# Mutating a minibinder against a PPM-type phosphatase domain

The target was a PPM-type phosphatase domain-containing protein from Enterobacterales, and the sequence used may represent just one domain of it. The site lay mainly on two strands near its C terminus and the acidic loop between them.

Target sequence: MHISWKSQKGSSHKNNNDYVAIRANGNHFTAVIVDSSDKGKASRRLAEHWAKTLLTSYIKQEHGSVLTLLKDIHRTLIPDYLTESASYTLIDIDLKDRSGEIVYVGDCRLGKSNHCNINWVNEPHIMVNTFPELDESYACFLTRVLKARRFTLPDQLNFSWHHGEVLLLCTDGYWRPHSDNQGLNHDDASALEVRPDAPDFTLTVDSDCDNFYFIT

Starting binder, 65 residues: MPKERYKLKITFADGFVVRFDDLEIEQVELTGVAESDDPEVNAGIKDRVKGRDRPVRIELTRLPD

Here is the predicted structure of the unmutated complex.
């Protein structure tokens, strides 16, 4: 299995507020990606806290459902993150079965790449998916976010991949089409690339900040 | 848990490189700095990276037995 984390701050942002937490052990791979809004003063701390807390709690689970787990850890957002918001996506995959589950709130996406194409697993929680007639300036506004004041119900899906496909877990700065022709990413752009069928284990981290957590 | 063998390479912003060619450890934890279940390995890592700028690239490879 080859794993690559690549993360770059957006040109219009002060800080990179993307975070990834990863566990690879035997045939199990679990990852949580978080994209915090840059509106608050604790945006990076929220991204780190949620990614690490969700990952570490999930991998220890003998709990009931992931929904129960998410409600329990949601309580940890008060009081430190009252004004913060984020998107997150959890994936949990079985390398033997080439199948997994995705749990998400917001606009972080999982894609499957087979050479020339990316087939997206999840639909982002954005305004254009609810109101397709909106002009482009409103199309990417979030309809769901992680926030401290209310528990936001996630979507959950099962998925599978074919042998040799690449899994791509990314923030909106990576998957969103670049409509400006300047070639600069306005937003933070981050992607976790996983080659689950690669015969050797490698992890490469290439980031402009300390925004990753990996454990075996 | 069985111990696994790892190669670890850390590249810093100033171009300085730290290498561990064969780490025999049960668990790896990376959070800007590499940690393991072995306190002597952890102390050795901290000593070699002390006073360096933030890493710009980290590469971890599991070695075959």
């Amino acid at each position: 299995m080859h794993i690559s984390w690549k993360s770059q701050k957006g040109s219009s942002h002060k800080n990179n507020n993307d975070y990834v937490a990863i566990r690879a052990n035997g045939n199990h791979f679990t990852a949580v990606i978080v994209d915090s809004s840059d509106k608050g003063k604790a945006s990076r701390r929220l991204a780190e806290h949620w990614a690490k807390t969700l990952l570490t709690s999930y991998i220890k689970q003998e709990h009931g459902s992931v929904l129960t787990l998410l409600k329990d850890i949601h309580r940890t957002l008060i009081p430190d993150y009252l004004t913060e918001s984020a998107s997150y996506t959890l994936i949990d995959i079985d390398l033997k079965d080439r199948s997994g589950e995705i749990v998400y709130v917001g606009d972080c996406r999982l894609g499957k790449s087979n050479h020339c194409n990316i087939n997206w697993v999840n639909e982002p929680h954005i305004m254009v998916n609810t109101f397709p007639e909106l002009d482009e300036s409103y199309a990417c506004f979030l309809t769901r976010v992680l926030k401290a004041r209310r528990f936001t119900l996630p979507d959950q899906l099962n998925f599978s991949w074919h042998h040799g496909e690449v899994l791509l877990l990314c923030t909106d700065g990576y998957w969103r089409p670049h409509s400006d022709n300047q070639g600069l990413n306005h937003d933070d752009a981050s992607a976790l690339e996983v080659r689950p069928d690669a015969p050797d284990f490698t992890l490469t981290v290439d980031s402009d900040c300390d925004n990753f957590y990996f454990i075996t | 848990m069985p111990k696994e063998r790892y190669k670890l390479k850390i590249t810093f912003a100033d171009g300085f490189v730290v290498r561990f060619d064969d780490l025999e450890i049960e668990q790896v934890e990376l959070t800007g700095v590499a940690e393991s279940d072995d306190p002597e390995v952890n102390a050795g890592i901290k000593d070699r990276v002390k006073g360096r700028d933030r890493p710009v690239r980290i590469e971890l490879t599991r070695l075959p037995d």

All structures and effects on binding described here were computed, and none was measured.

In the starting complex, the binder's fourth strand paired with the target strand running from F201 to S207. Binder loop residues 28 to 31 lay along target residues F212 to T216, and binder R54 reached the intervening loop of D208, C209 and D210. Each step was made on the best design so far and compared with it.

1. Mutating R to H at position 54 left predicted affinity about the same. In this binder loop, arginine had hydrogen-bonded to the backbone of target S207 and D208. Histidine kept only the bond to D208 but still rested against D208 and C209, which apparently sufficed. The starting binder remained the best design so far.

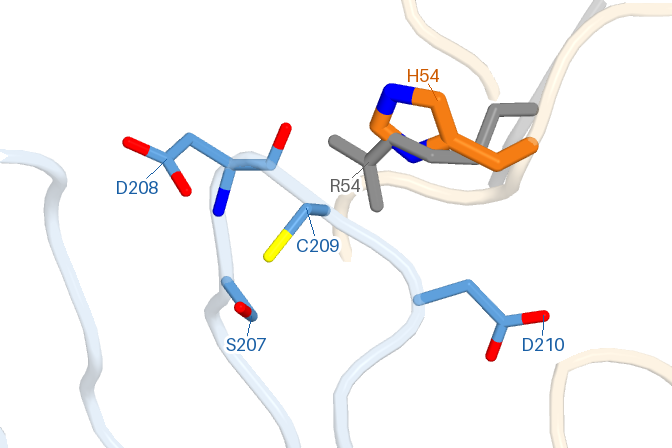
R to H at position 54 is shown near target S207 to D210, with the old side chain gray, the new one orange and target residues blue. Dashes in these pictures mark polar contacts in a single prediction; the description keeps to bonds found in a majority of the models.

2. The pair L to V at position 30 and L to V at position 60 was disfavored by the calculation and dropped. Binder L30 had lain against target F212 and F214, and L60 against F201, each also forming a backbone hydrogen bond. The variant could not be placed reliably on the target. Valine may be too short to reach these aromatic rings, although neither mutation was tested alone.

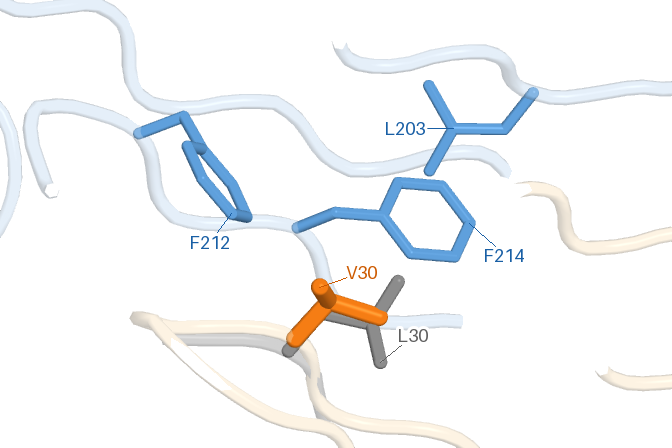
L to V at position 30 is shown with target L203, F212 and F214.

3. With I to Y at position 10 and E to V at position 29, predicted affinity rose sharply. Position 10, in the binder's first strand, had no lasting target contact before or after. In the loop, V29 gave up glutamate's hydrogen bond to target Y213 but kept touching the ring and also reached I215, while binder Q27 gained a hydrogen bond to the backbone of T216. A nonpolar side chain plausibly suits this hydrophobic patch, but the two contributions were not separated. Both mutations were carried forward.

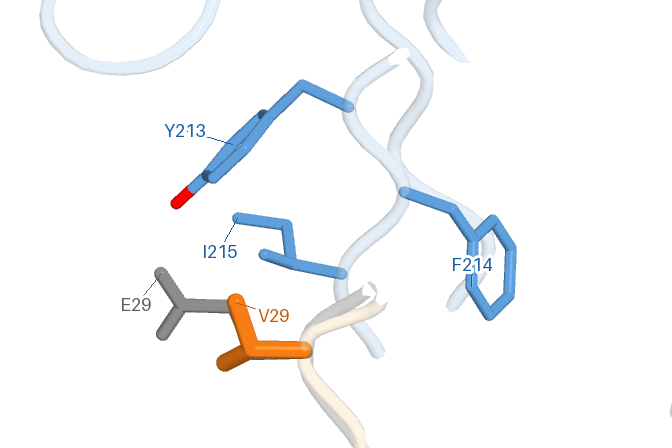
E to V at position 29 is shown with target Y213, F214 and I215.

4. Changing R to E at position 62 made little difference to predicted affinity and was not adopted. Both residues, in the fourth strand, lay against target F201 and formed a backbone hydrogen bond with it. This position therefore seemed to depend little on charge.

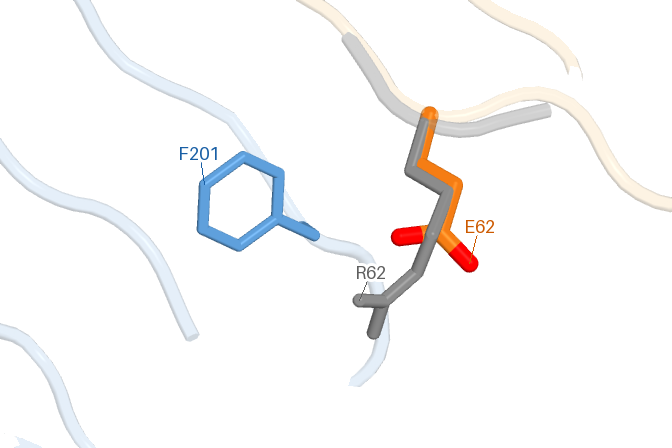
R to E at position 62 is shown beside target F201.

5. Combining R to K at position 57 with L to S at position 60 made the design far less likely to bind, by the model. Binder R57 had touched target T204 and formed a salt bridge with D206, while L60 now lay against F214. The variant had no dependable predicted placement and was set aside. Lysine keeps the charge but lacks arginine's broad hydrogen-bonding group, and serine removes hydrophobic bulk, so either could have contributed.

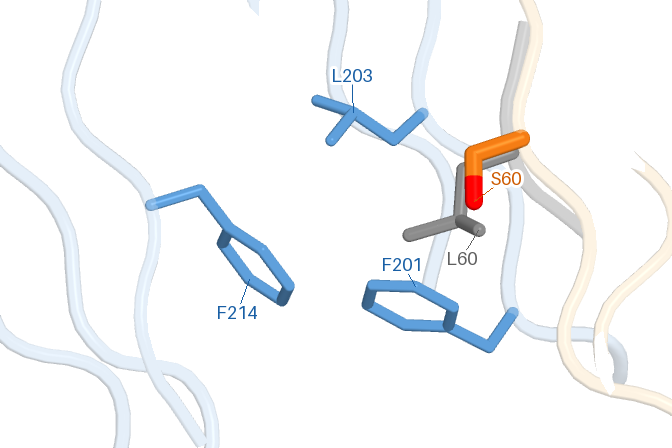
L to S at position 60 is shown with target F201, L203 and F214.

6. Predicted affinity responded to R to E at position 19 and G to K at position 44 with an increase. These positions, in the binder's second strand and first helix, had no persistent target contact in either design, so the contacts did not explain the gain. Replacing glycine often stabilizes a helix, but that remained a conjecture here. Both mutations joined the best design so far.

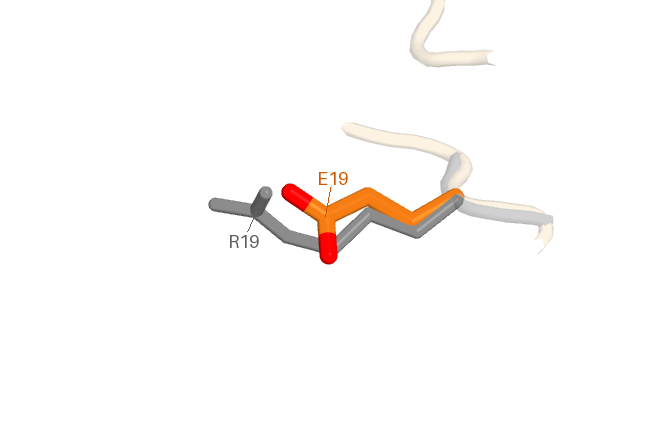
R to E at position 19 is shown, with no target residue near enough to draw.

7. After R to N at position 57 and R to V at position 62, predicted affinity fell. Binder N57 hydrogen-bonded to the backbone of target V205 but lost arginine's contact with T204 and its salt bridge to D206. V62 preserved the interactions with target F201, while binder T61 lost touch with T202. The missing salt bridge was a plausible cause, though not an isolated one, and both arginines were retained.

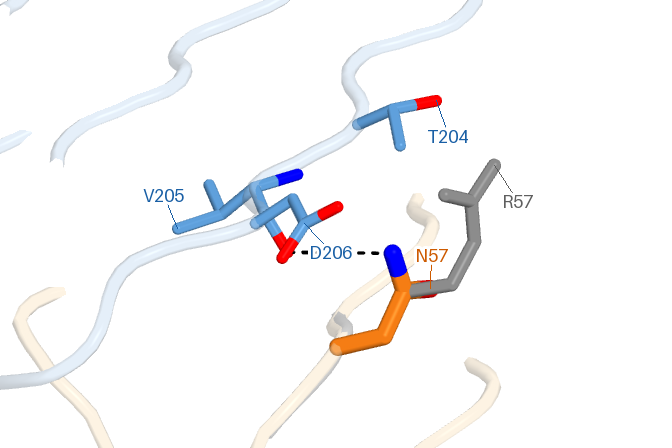
R to N at position 57 is shown with target T204, V205 and D206.

8. The single mutation R to P at position 62 was strongly disfavored by the calculation and rejected. Proline still touched target F201, but the backbone hydrogen bond disappeared, as did the contact of binder T61 with T202. Proline has no amide hydrogen to donate and fits poorly into a paired strand. Since glutamate had been tolerated here, the damage probably came through the backbone.

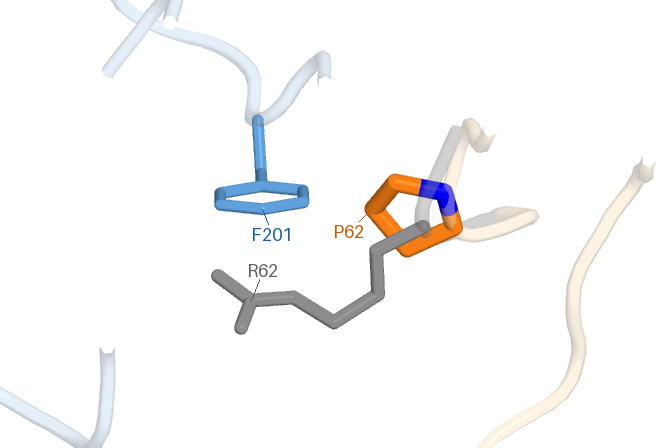
R to P at position 62 is shown beside target F201.

9. With E to M at position 59, the design was about as likely to bind as before, by the model. This fourth-strand glutamate had only grazed target L203 and T204, and methionine likewise just brushed those residues and T202. Its hydrophobic surface seemed to find little to cover, and E59 stayed.

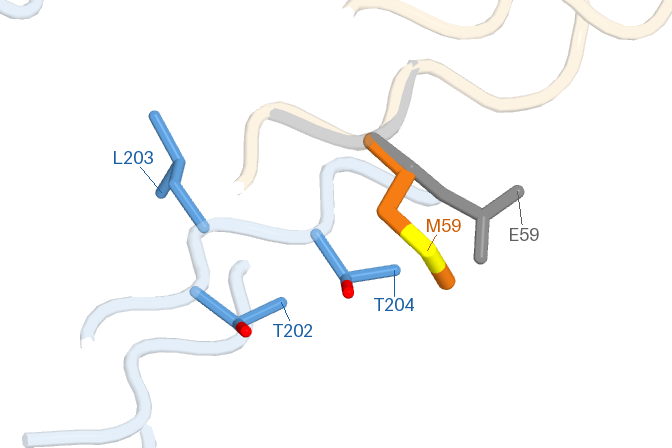
E to M at position 59 is shown with target T202, L203 and T204.

10. Mutating T to V at position 31 decreased predicted affinity. Both side chains lay against target Y213, but in the best design so far this loop threonine also hydrogen-bonded to the backbone of F212. Valine has nearly the same shape with a methyl in place of the hydroxyl, and it lost that bond. The comparison suggested that the hydroxyl was useful, and T31 was kept.

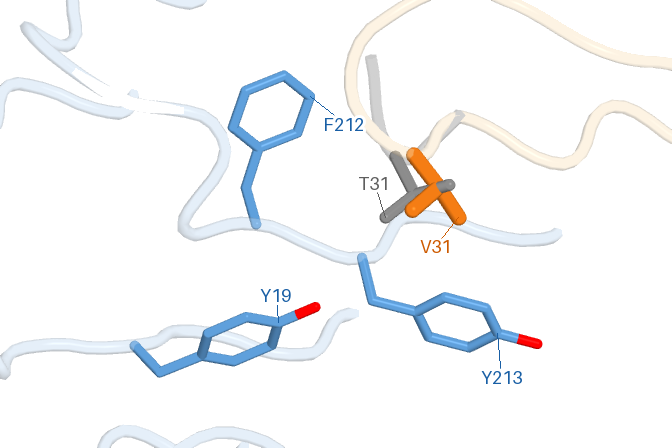
T to V at position 31 is shown with target Y19, F212 and Y213.

11. When R to V at position 54 accompanied R to I at position 62, predicted affinity fell steeply. By this stage, binder R54 formed a salt bridge with target D210 and hydrogen bonds to the backbone of S207 and C209. Valine merely touched D210, whereas I62 maintained both interactions with F201. Losing the polar links to the acidic loop was the likelier explanation, although the paired change could not establish it. Neither mutation was kept.

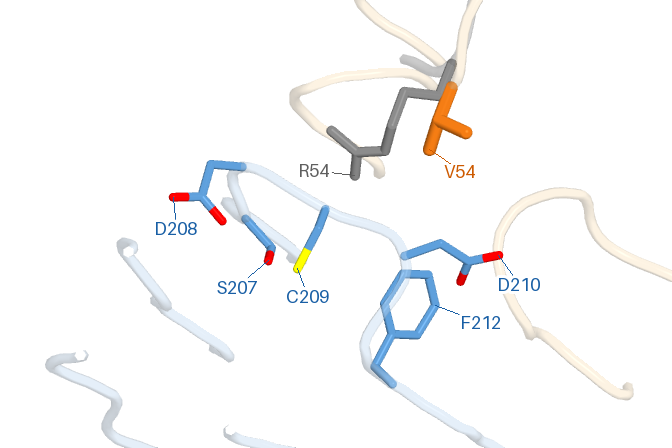
R to V at position 54 is shown with target S207 to D210 and F212.

12. The mutation L to H at position 60 made binding less likely, by the model, and was discarded. Histidine held the backbone hydrogen bond with target L203 but lost leucine's contact with F214. Elsewhere, binder Q27 and V28 each lost an interaction with T216, and R57 lost its contact with T204. A polar ring probably suits this hydrophobic surface poorly, consistent with the losses when valine or serine replaced L60 in paired mutations.

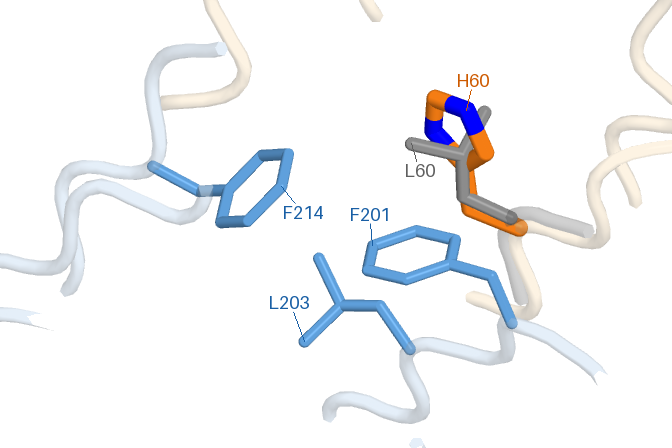
L to H at position 60 is shown with target F201, L203 and F214.

13. Together, R to E at position 57 and I to V at position 58 were disfavored by the calculation. Binder E57 still touched target T204 but put a negative charge near D206, where the salt bridge had been. V58 stayed paired with the backbone of V205 but no longer reached F212. Charge repulsion and looser packing could both have mattered, and the pair was dropped.

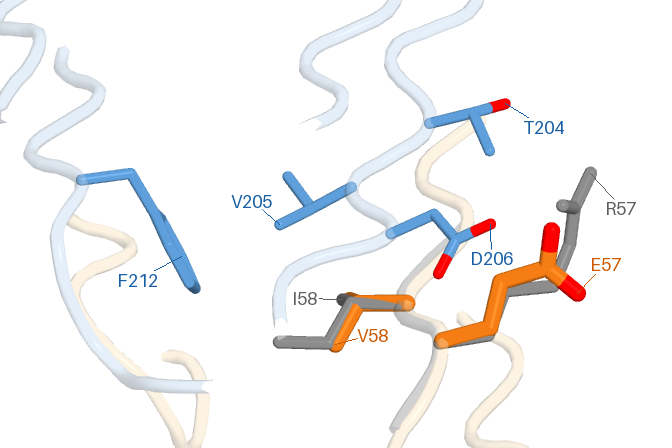
R to E at position 57 and I to V at position 58 are shown with target T204, V205, D206 and F212.

14. On mutation of E to A at position 35, predicted affinity increased. Neither residue at this loop position made sustained contact with the target. Binder V28 gained a contact with target F214, so a subtle adjustment of the loop was possible, but no direct interaction accounted for the result. The variant became the best design so far.

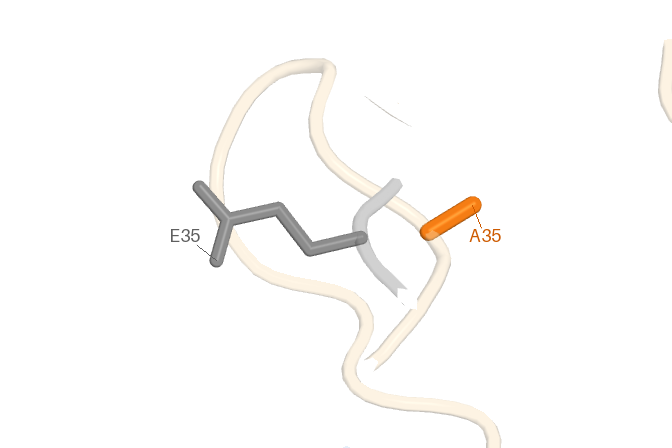
E to A at position 35 is shown, with no target residue close enough to appear.

15. Pairing V to M at position 56 with I to V at position 58 left predicted affinity essentially unchanged. Binder position 56, formerly in only glancing contact, gained a backbone hydrogen bond with target S207. V58 lay against V205 instead of F212, and binder R54 lost its hydrogen bonds to S207 and C209. Gains and losses may have balanced, and neither mutation was carried forward.

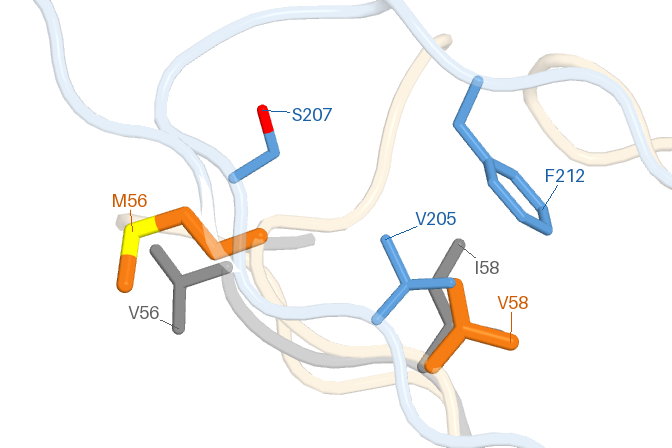
V to M at position 56 and I to V at position 58 are shown with target V205, S207 and F212.

16. With V to W at position 28 and I to V at position 58, predicted affinity decreased greatly. Binder W28 kept valine's contacts with target F214 and T216, including the hydrogen bonds, while V58 again lost F212. These contacts did not readily explain so large a loss. Tryptophan's bulk may have strained the loop, since V58 had been tolerated alongside M56, but neither mutation was isolated. Both were rejected.

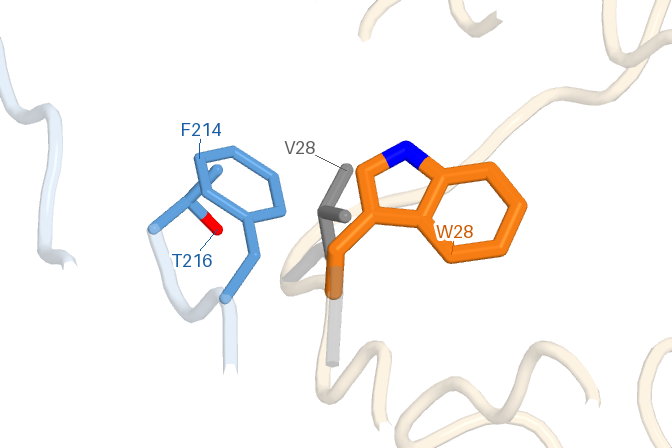
V to W at position 28 is shown with target F214 and T216.

The best design overall came from step 14. It carried I to Y at position 10, R to E at position 19, E to V at position 29, E to A at position 35 and G to K at position 44. The calculation strongly favored it over the start, and its interface was predicted with confidence.

Final binder: MPKERYKLKYTFADGFVVEFDDLEIEQVVLTGVAASDDPEVNAKIKDRVKGRDRPVRIELTRLPD

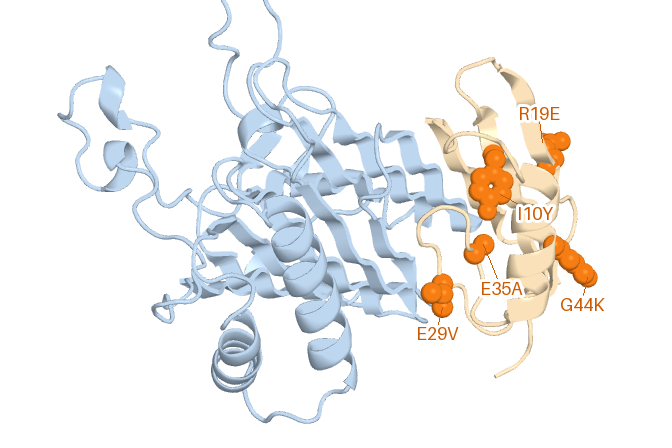
The final complex is shown with the target pale blue, the binder pale orange and side chains that differ from the start as orange spheres.

Against this target, the predictions favored backbone pairing along both sides of the site: binder positions 58, 60 and 62 with target V205, L203 and F201, and positions 28 and 30 with T216 and F214. They favored aliphatic side chains at binder V28, V29, L30, I58 and L60, a hydroxyl at position 31, and arginines at 54 and 57 facing target D210 and D206. Histidine at 54, methionine at 59 and glutamate at 62 were tolerated where tried. The clearest things to avoid were proline at 62, histidine at 60 and valine at 31. Paired mutations also argued, less directly, against shortening the leucines, placing a bulky ring at 28, making 54 nonpolar or replacing R57.